# Reworking a minibinder against an Agrococcus GAD-related domain-containing protein

The target, possibly one domain of the full protein: MLEIPDFAPHAPVDAATAAAYEGLVPEEVLELWERYGYGSFGDGFVRVVDPHAYEARIGNLLGKMIGDGRAVPIMVTALADVVLWEPDRGVTGLLLRQRRAVGLGSRPRTLLQLTAKHGRAHLARAFDWAPYPEAVARLGAPAYDEVLAHLPERADEPAPALEALARRAALPTVEALLDRQGPILH

The starting binder, 70 residues long: MEEYTEEELVDLMINYALYYIKSGLPPDEYLPEGSPEYIIYEKAVEGLREKKSLEEIAEILRETVREFRQ

Predicted complex (target, then binder):
Amino acid sequence: MLEIPDFAPHAPVDAATAAAYEGLVPEEVLELWERYGYGSFGDGFVRVVDPHAYEARIGNLLGKMIGDGRAVPIMVTALADVVLWEPDRGVTGLLLRQRRAVGLGSRPRTLLQLTAKHGRAHLARAFDWAPYPEAVARLGAPAYDEVLAHLPERADEPAPALEALARRAALPTVEALLDRQGPILH
Amino acid sequence: MEEYTEEELVDLMINYALYYIKSGLPPDEYLPEGSPEYIIYEKAVEGLREKKSLEEIAEILRETVREFRQ
């Protein structure tokens, strides 16, 4: 049974969305949606998001980024990382600010269990979030639908300096970051 | 290794093996050659090469983890 002791609820997952994604996400994601819904955990860092809303905006861009594989966006971090379910790999973190991907386990429970057990230590390691605590101190903790991010003007810009981060709307920012990058090897 | 439950370790090593098989990418963390973690990861890679199901691979890895933790 999945346990998220610090879950902050935002909204329930409606039955139509759950039905539409049956067979496209693992049973653990359906259980997560039924028990917890959309919301946040890890001191607000990780957000369980509406995959239909995200796919409507970023589905084509994800296809370009990752090729022919199916990828369902299931979570977003406060640094605009995208957590994907990929049947051929498991749970992938796309660290858009670093133009790289990380493996988060073959099943969603791995991310949830390690976060519950280790909290900030696990998230810092998994998402390489060294600038996040200082960014929060400067900018405030972003809301459920916000991220701390920089939008590069050129595809080849280096990872942003802490001072360049700003509070931004999550989904449009993720879309802009995906649109401005080439493929991420993963 | 002891900081992960059996299931966490199995899930992480299968994930690394899937990335290696699909993309040729090494694990996100260093696994010293000959370590229990490396051996478990290698068994996952071998299971994928043999076209075993993920459930079959997971059971092999659980048994291997249990042997190291005795």
């Amino acid at each position: 049974m999945l346990e998220i002791p610090d879950f902050a609820p935002h909204a329930p997952v409606d039955a139509a969305t759950a039905a539409a994604y049956e067979g496209l996400v693992p049973e653990e994601v359906l259980e997560l949606w039924e028990r917890y819904g959309y919301g946040s955990f890890g001191d607000g860092f990780v957000r369980v998001v509406d995959p239909h809303a995200y796919e409507a905006r970023i589905g084509n861009l994800l296809g370009k980024m990752i090729g022919d594989g199916r990828a369902v966006p299931i979570m977003v971090t406060a640094l605009a990382d995208v957590v994907l379910w990929e049947p051929d790999r498991g749970v992938t973190g796309l660290l858009l600010r670093q133009r790289r991907a990380v493996g988060l386990g073959s099943r969603p429970r791995t991310l949830l269990q390690l976060t519950a057990k280790h909290g900030r230590a696990h998230l810092a390691r998994a998402f390489d979030w060294a600038p996040y605590p200082e960014a929060v101190a400067r900018l405030g903790a972003p809301a459920y639908d916000e991220v701390l991010a920089h939008l590069p003007e050129r595809a080849d810009e280096p990872a942003p300096a802490l001072e360049a981060l700003a509070r931004r709307a999550a989904l449009p920012t993720v879309e802009a970051l995906l649109d401005r990058q080439g493929p991420i090897l993963h | 290794m002891e900081e992960y439950t059996e299931e966490e370790l199995v899930d992480l090593m299968i994930n690394y093996a899937l990335y290696y098989i699909k993309s040729g990418l090494p694990p996100d963390e260093y696994l010293p050659e000959g370590s229990p973690e490396y051996i478990i990861y290698e068994k996952a890679v071998e299971g994928l090469r043999e076209k075993k199901s993920l459930e079959e691979i997971a059971e092999i890895l659980r048994e291997t983890v249990r042997e190291f933790r005795q």

The binder's first helix lies across a target strand ending in G103, L104 and G105. On one side are target D88 and R89; on the other, the S106–R107 loop and a helix bearing T110, L114 and K117.

All structures and effects here are computed predictions, with no experimental confirmation. Each variant is built from, and compared with, the best design so far: the incumbent.

## L18F and K22L

Binder L18 and K22 both rest against target D88 and R89, with K22 forming a salt bridge to D88. Probably, these replacements leave the binder holding the target far less tightly. The binder shifts, bringing F18 to target S106 and L22 to G103 and G105. Lost charge pairing or added bulk could be responsible.

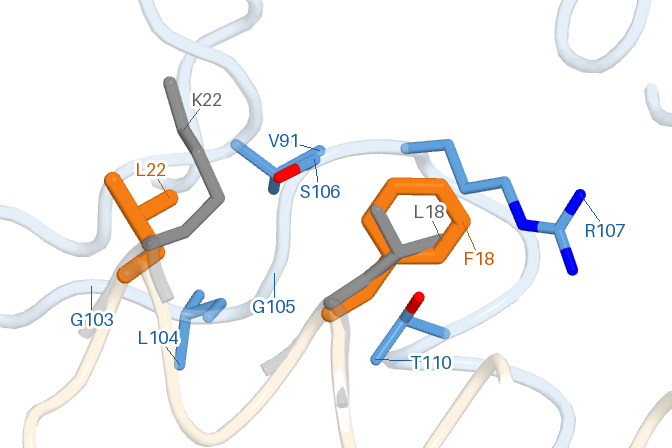
L18F and K22L near target G103–S106, with the old binder overlaid on the new pose, old side chains gray, new ones orange and target residues blue. Here and below, any dashes link polar atoms that lie close in one sampled model; the description keeps to bonds found in a majority of the models.

## N15P

Binder N15, in the first helix, hydrogen-bonds to the backbone of target R89, L104 and G105. This variant's predicted grip loosens sharply, and it cannot be placed with confidence. Proline donates no hydrogen bonds and tends to disrupt helices, either of which may explain the loss.

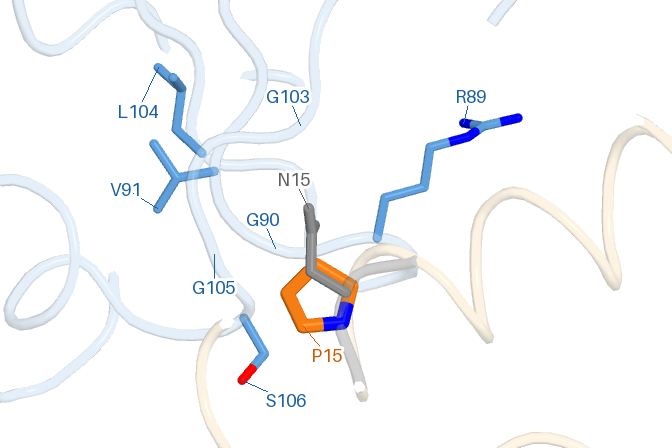
N15P overlaid on the earlier pose, beside target R89, L104 and G105.

## D11Y and L25Y

Binder D11 hydrogen-bonds to target S106 and T110 and pairs with R109, while binder L25 touches target L185 and H186. Predicted affinity is roughly maintained, so the incumbent stays. In a shifted pose, Y11 meets target T110, and Y25 meets R89 and H186. New hydrogen bonds to target H118 and H122 may offset the aspartate's lost bonds.

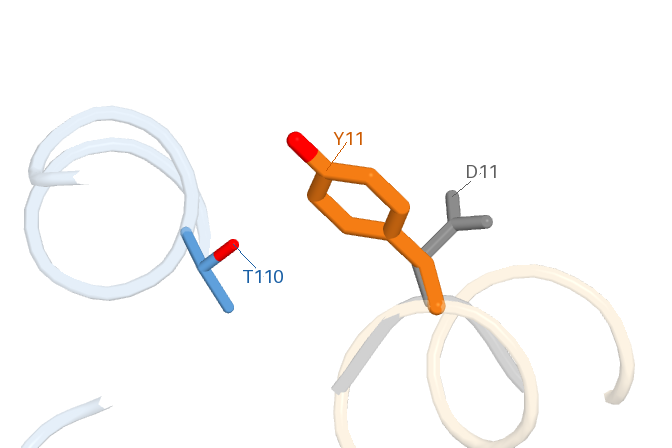
D11Y beside target T110, with the old binder overlaid on the new pose.

## N15S and Y19N

Binder N15 bonds to the target backbone; one turn along, Y19 lies against target R89, G103 and H186 and hydrogen-bonds to T92. The pair is expected to strengthen the complex, and this variant becomes the incumbent. S15 keeps the bonds to target L104 and G105, while N19 bonds to R89. Smaller polar side chains may seat the helix better, though neither replacement can take the credit alone.

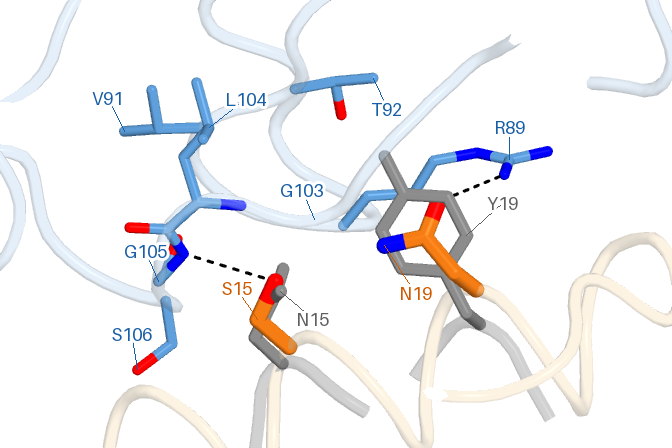
N15S and Y19N with target R89, T92, L104 and G105.

## D11E and L12K

Binder D11 now bonds to target S106, R107 and T110, and binder L12 touches target T110 and L114. The replacements probably leave binding much weaker, and no reliable pose emerges. A longer acid may fit poorly, or lysine may bring charge into a greasy contact.

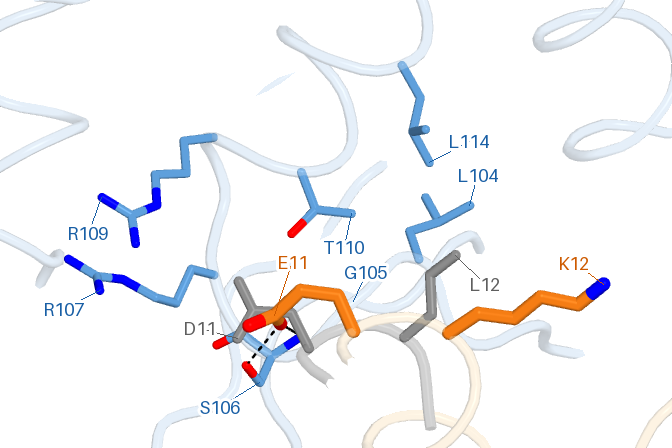
D11E and L12K near target S106, R107, T110 and L114.

## K22N and Y30I

Binder K22 leans on target D88 and R89, and Y30, in a binder loop, on target R125. The modelled grip loosens greatly. N22 bonds to the backbone of target D88, I30 finds no lasting partner, and salt bridges to target R107 and R125 disappear. Either replacement could carry the cost.

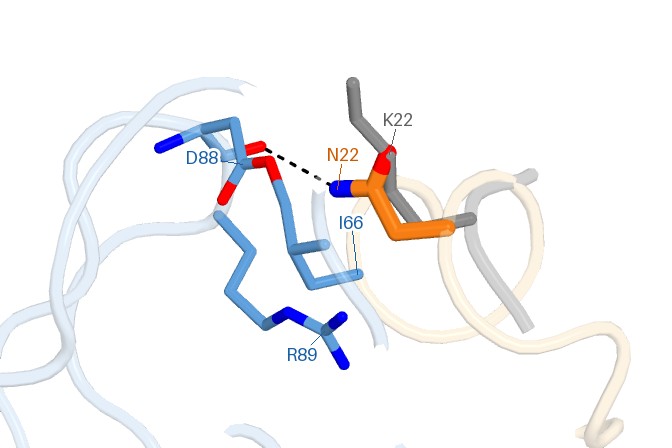
K22N beside target D88 and R89.

## E8L and Y30E

Binder E8, in the first helix, touches target L114 and forms a salt bridge with K117; Y30 rests on target R125. Computed affinity holds about level, and neither replacement is kept. L8 lies against target Q113, L114 and K117, while E30 has no stable contact. Nonpolar packing may make up for the missing salt bridge.

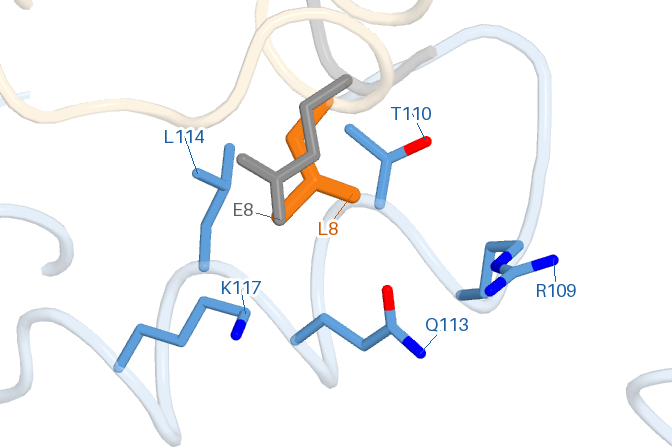
E8L with target Q113, L114 and K117.

## M1F and N19V

The binder's terminal M1 only grazes target R125, while N19 hydrogen-bonds to target R89. These replacements are expected to weaken the complex substantially. F1 makes no persistent contact, and V19 touches target A101. Valine's inability to bond with R89 is a plausible cause, though this pair does not isolate it.

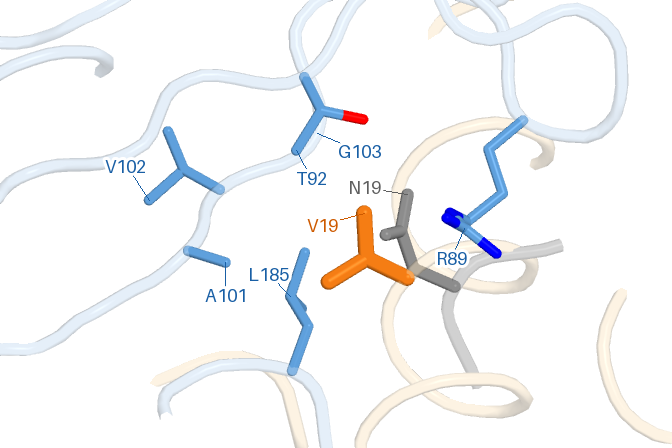
N19V near target R89 and A101.

## Y30Q

Binder Y30, which lies against target R125, now changes alone. Probably, glutamine leaves the binder attached far less tightly. Q30 hydrogen-bonds to R125, while binder D11 loses its salt bridge to target R107. The contacts do not clearly explain the drop, since the E8L and Y30E variant loses both the ring and that bridge at little cost.

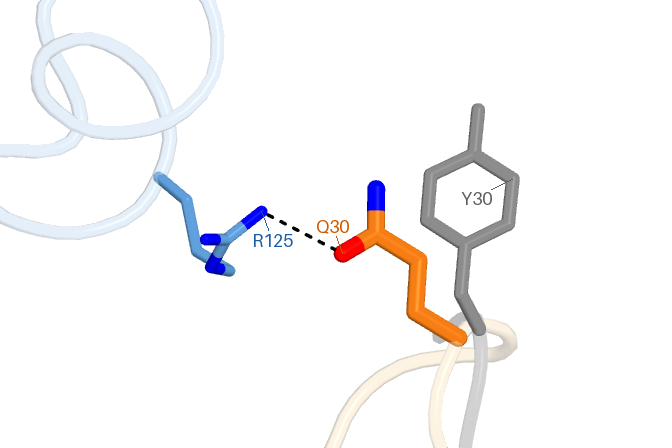
Y30Q beside target R125, with the old binder overlaid on the new pose.

## N19Y and K22Q

Binder N19 bonds to target R89, and K22 touches target D88 and R89. This variant's predicted grip loosens. The restored tyrosine spreads over target A101–G103 and bonds to T92, while Q22 bonds to target R89 and the D88 backbone. Broader contact apparently fails to compensate for either the bulk at 19 or the lost charge at 22.

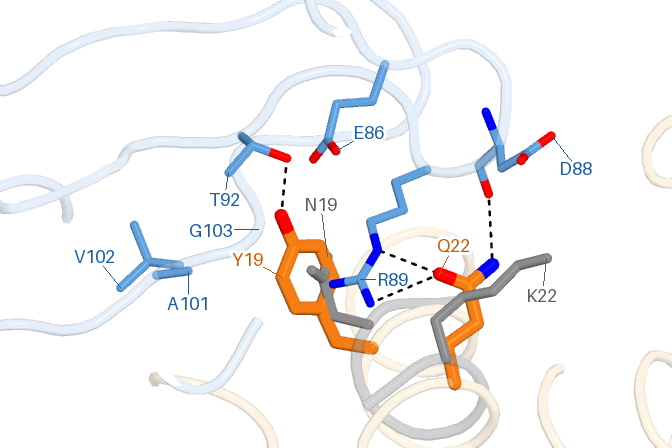
N19Y and K22Q with target D88, R89, T92 and A101–G103.

## L18M

Binder L18 rests on target R89. Predicted affinity after the replacement is essentially maintained, and leucine stays. M18 reaches target D88 as well as R89, suggesting that a flexible nonpolar chain of similar size does much the same job.

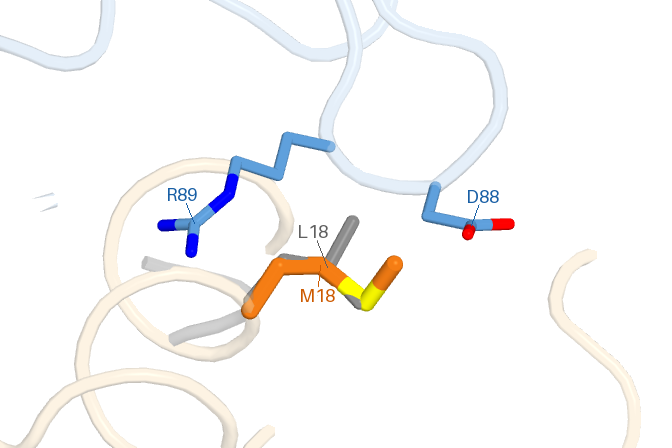
L18M beside target D88 and R89.

## E3G and D11F

E3, in the binder's opening loop, touches target H118; binder D11 bonds to target S106, R107 and T110. The pair is expected to leave the complex about as stable, and is not carried forward. The pose moves, with G3 skimming H118 and F11 against T110. As with D11Y, binder Y4 gains contacts with target H118 and H122, which may compensate.

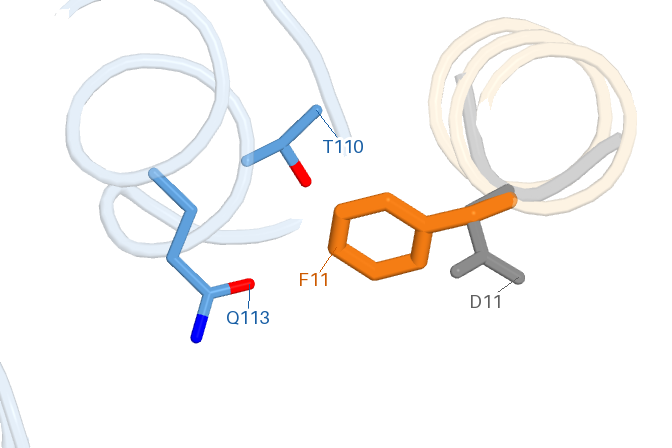
D11F near target T110 and Q113, with the old binder overlaid on the new pose.

## D11E and L25F

Binder D11 engages the target's S106–R107 loop and T110, while L25 sits against target A101 and L185. These replacements probably leave a much weaker binder. E11 still bonds to S106 and T110, but the binder shifts and F25 merely brushes target R100. The longer acid may displace the helix, or losing leucine's packing may matter more.

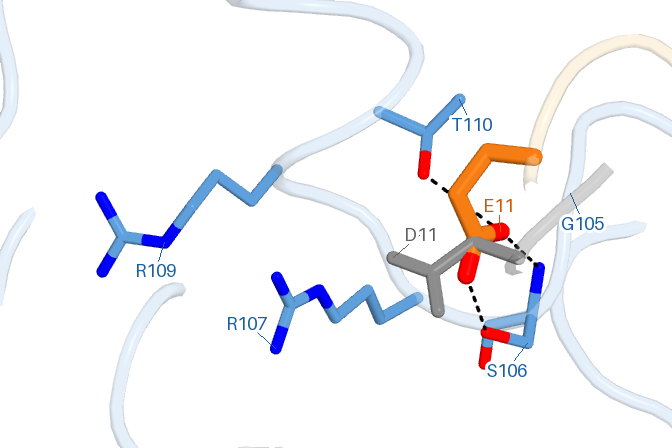
D11E with target S106, R107 and T110.

## S15L

Binder S15 sits against target G105, hydrogen-bonding to the backbone there and at L104. The computed grip loosens drastically, with no dependable placement for the binder. Leucine's side chain cannot make those bonds and is likely too bulky so near the strand.

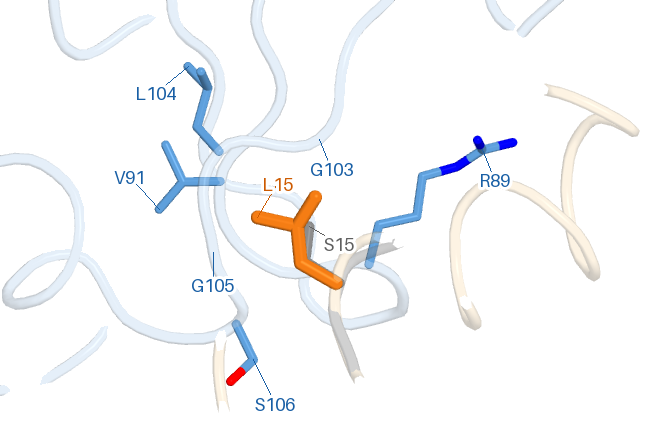
S15L overlaid on the earlier pose, beside target L104 and G105.

## Y30R

Binder Y30 contacts target R125. Modelled affinity with arginine here is about the same, so tyrosine remains. R30 lies along R125 and bonds to its backbone, which may balance the repulsion between their positive charges.

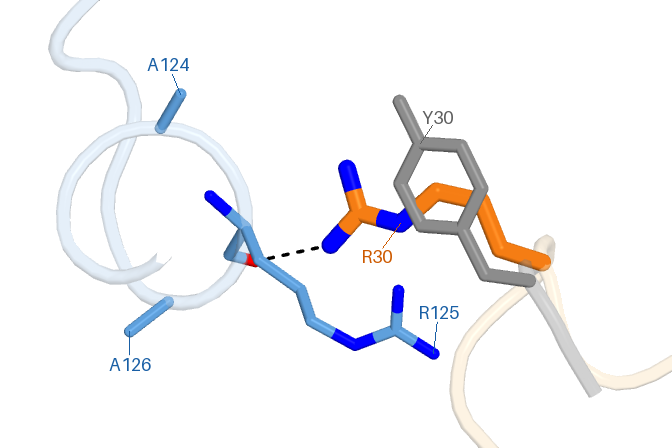
Y30R with target A124, R125 and A126.

## E8I and S23Y

Binder E8 touches target L114 and pairs with K117; S23, in a binder loop, bonds to target R89 and touches H186. The replacements are expected to weaken the complex. I8 retains only L114, while Y23 reaches target I66, A101, I184 and L185 and bonds to E86. Those gains may not repay the lost contacts with K117 and R89.

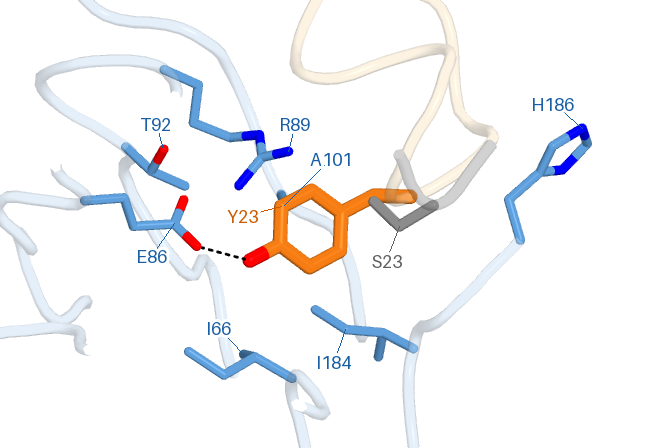
S23Y near target I66, E86, R89 and I184, with the old binder overlaid on the new pose.

## E8D

Binder E8 lies against target L114 and K117, forming a salt bridge with the latter. Probably, aspartate leaves the binder holding on more tightly, and this variant becomes the incumbent. D8 keeps the salt bridge and L114 contact and adds a hydrogen bond to target Q113. Binder Y4 also gains target H118 and H122. The shorter acid likely fits this target helix better.

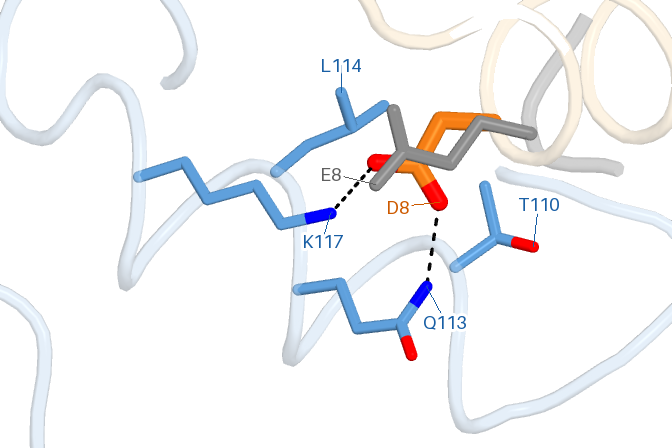
E8D with target Q113, L114 and K117.

## T5D

T5, in the binder's opening loop, touches target K117. The predicted grip neither tightens nor loosens appreciably, and threonine stays. D5 adds a salt bridge to K117, perhaps of little value because binder D8 already pairs with that lysine.

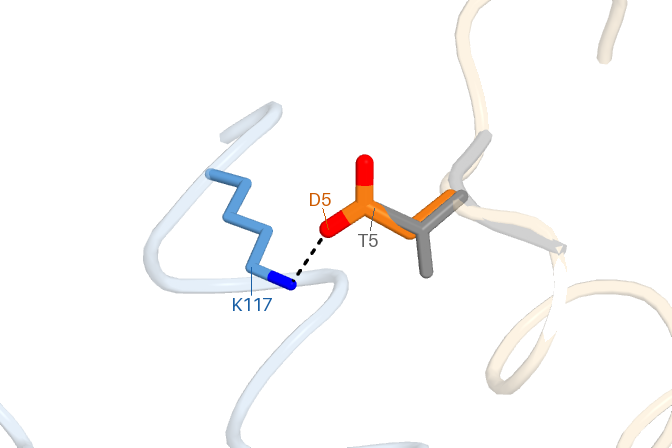
T5D beside target K117.

## The final design: E8D, N15S and Y19N

The best design overall is: MEEYTEEDLVDLMISYALNYIKSGLPPDEYLPEGSPEYIIYEKAVEGLREKKSLEEIAEILRETVREFRQ

It is predicted to bind far better than the start, with a confidently modelled interface.

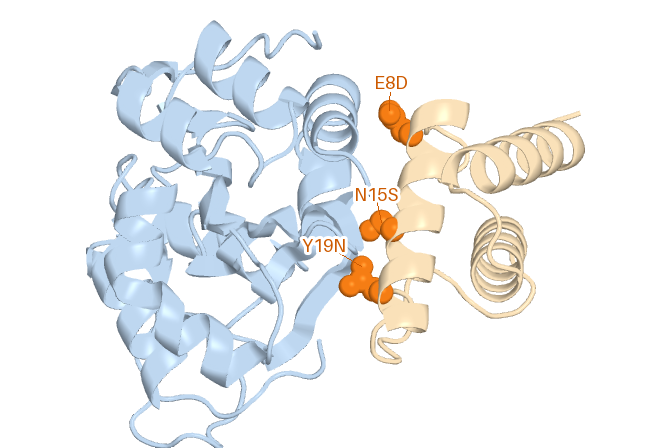
The final complex, with the target pale blue, the binder pale orange and the side chains of E8D, N15S and Y19N as orange spheres.

## What this target wants

The predictions favor a binder helix with compact polar side chains facing the target. Aspartate at 8 joins target Q113 and K117. Serine at 15 bonds to the target's L104–G105 backbone and asparagine at 19 to R89, though their benefit appears only as a pair. Aspartate at 11 bonds to target S106, R107 and T110; aromatic residues seem tolerated there, with a shifted pose and no gain.

Around that core, the predictions favor leucine or methionine at 18, lysine at 22 beside target D88, and tyrosine or arginine at 30 against target R125. The best design also retains S23 for target R89 and L25 for target A101 and L185.

The clearest things to avoid are proline or leucine at 15 and glutamine at 30. Variants with glutamate at 11, or that give up N19 or K22, also have weaker predicted binding, but each carries a second replacement, so those warnings are less certain.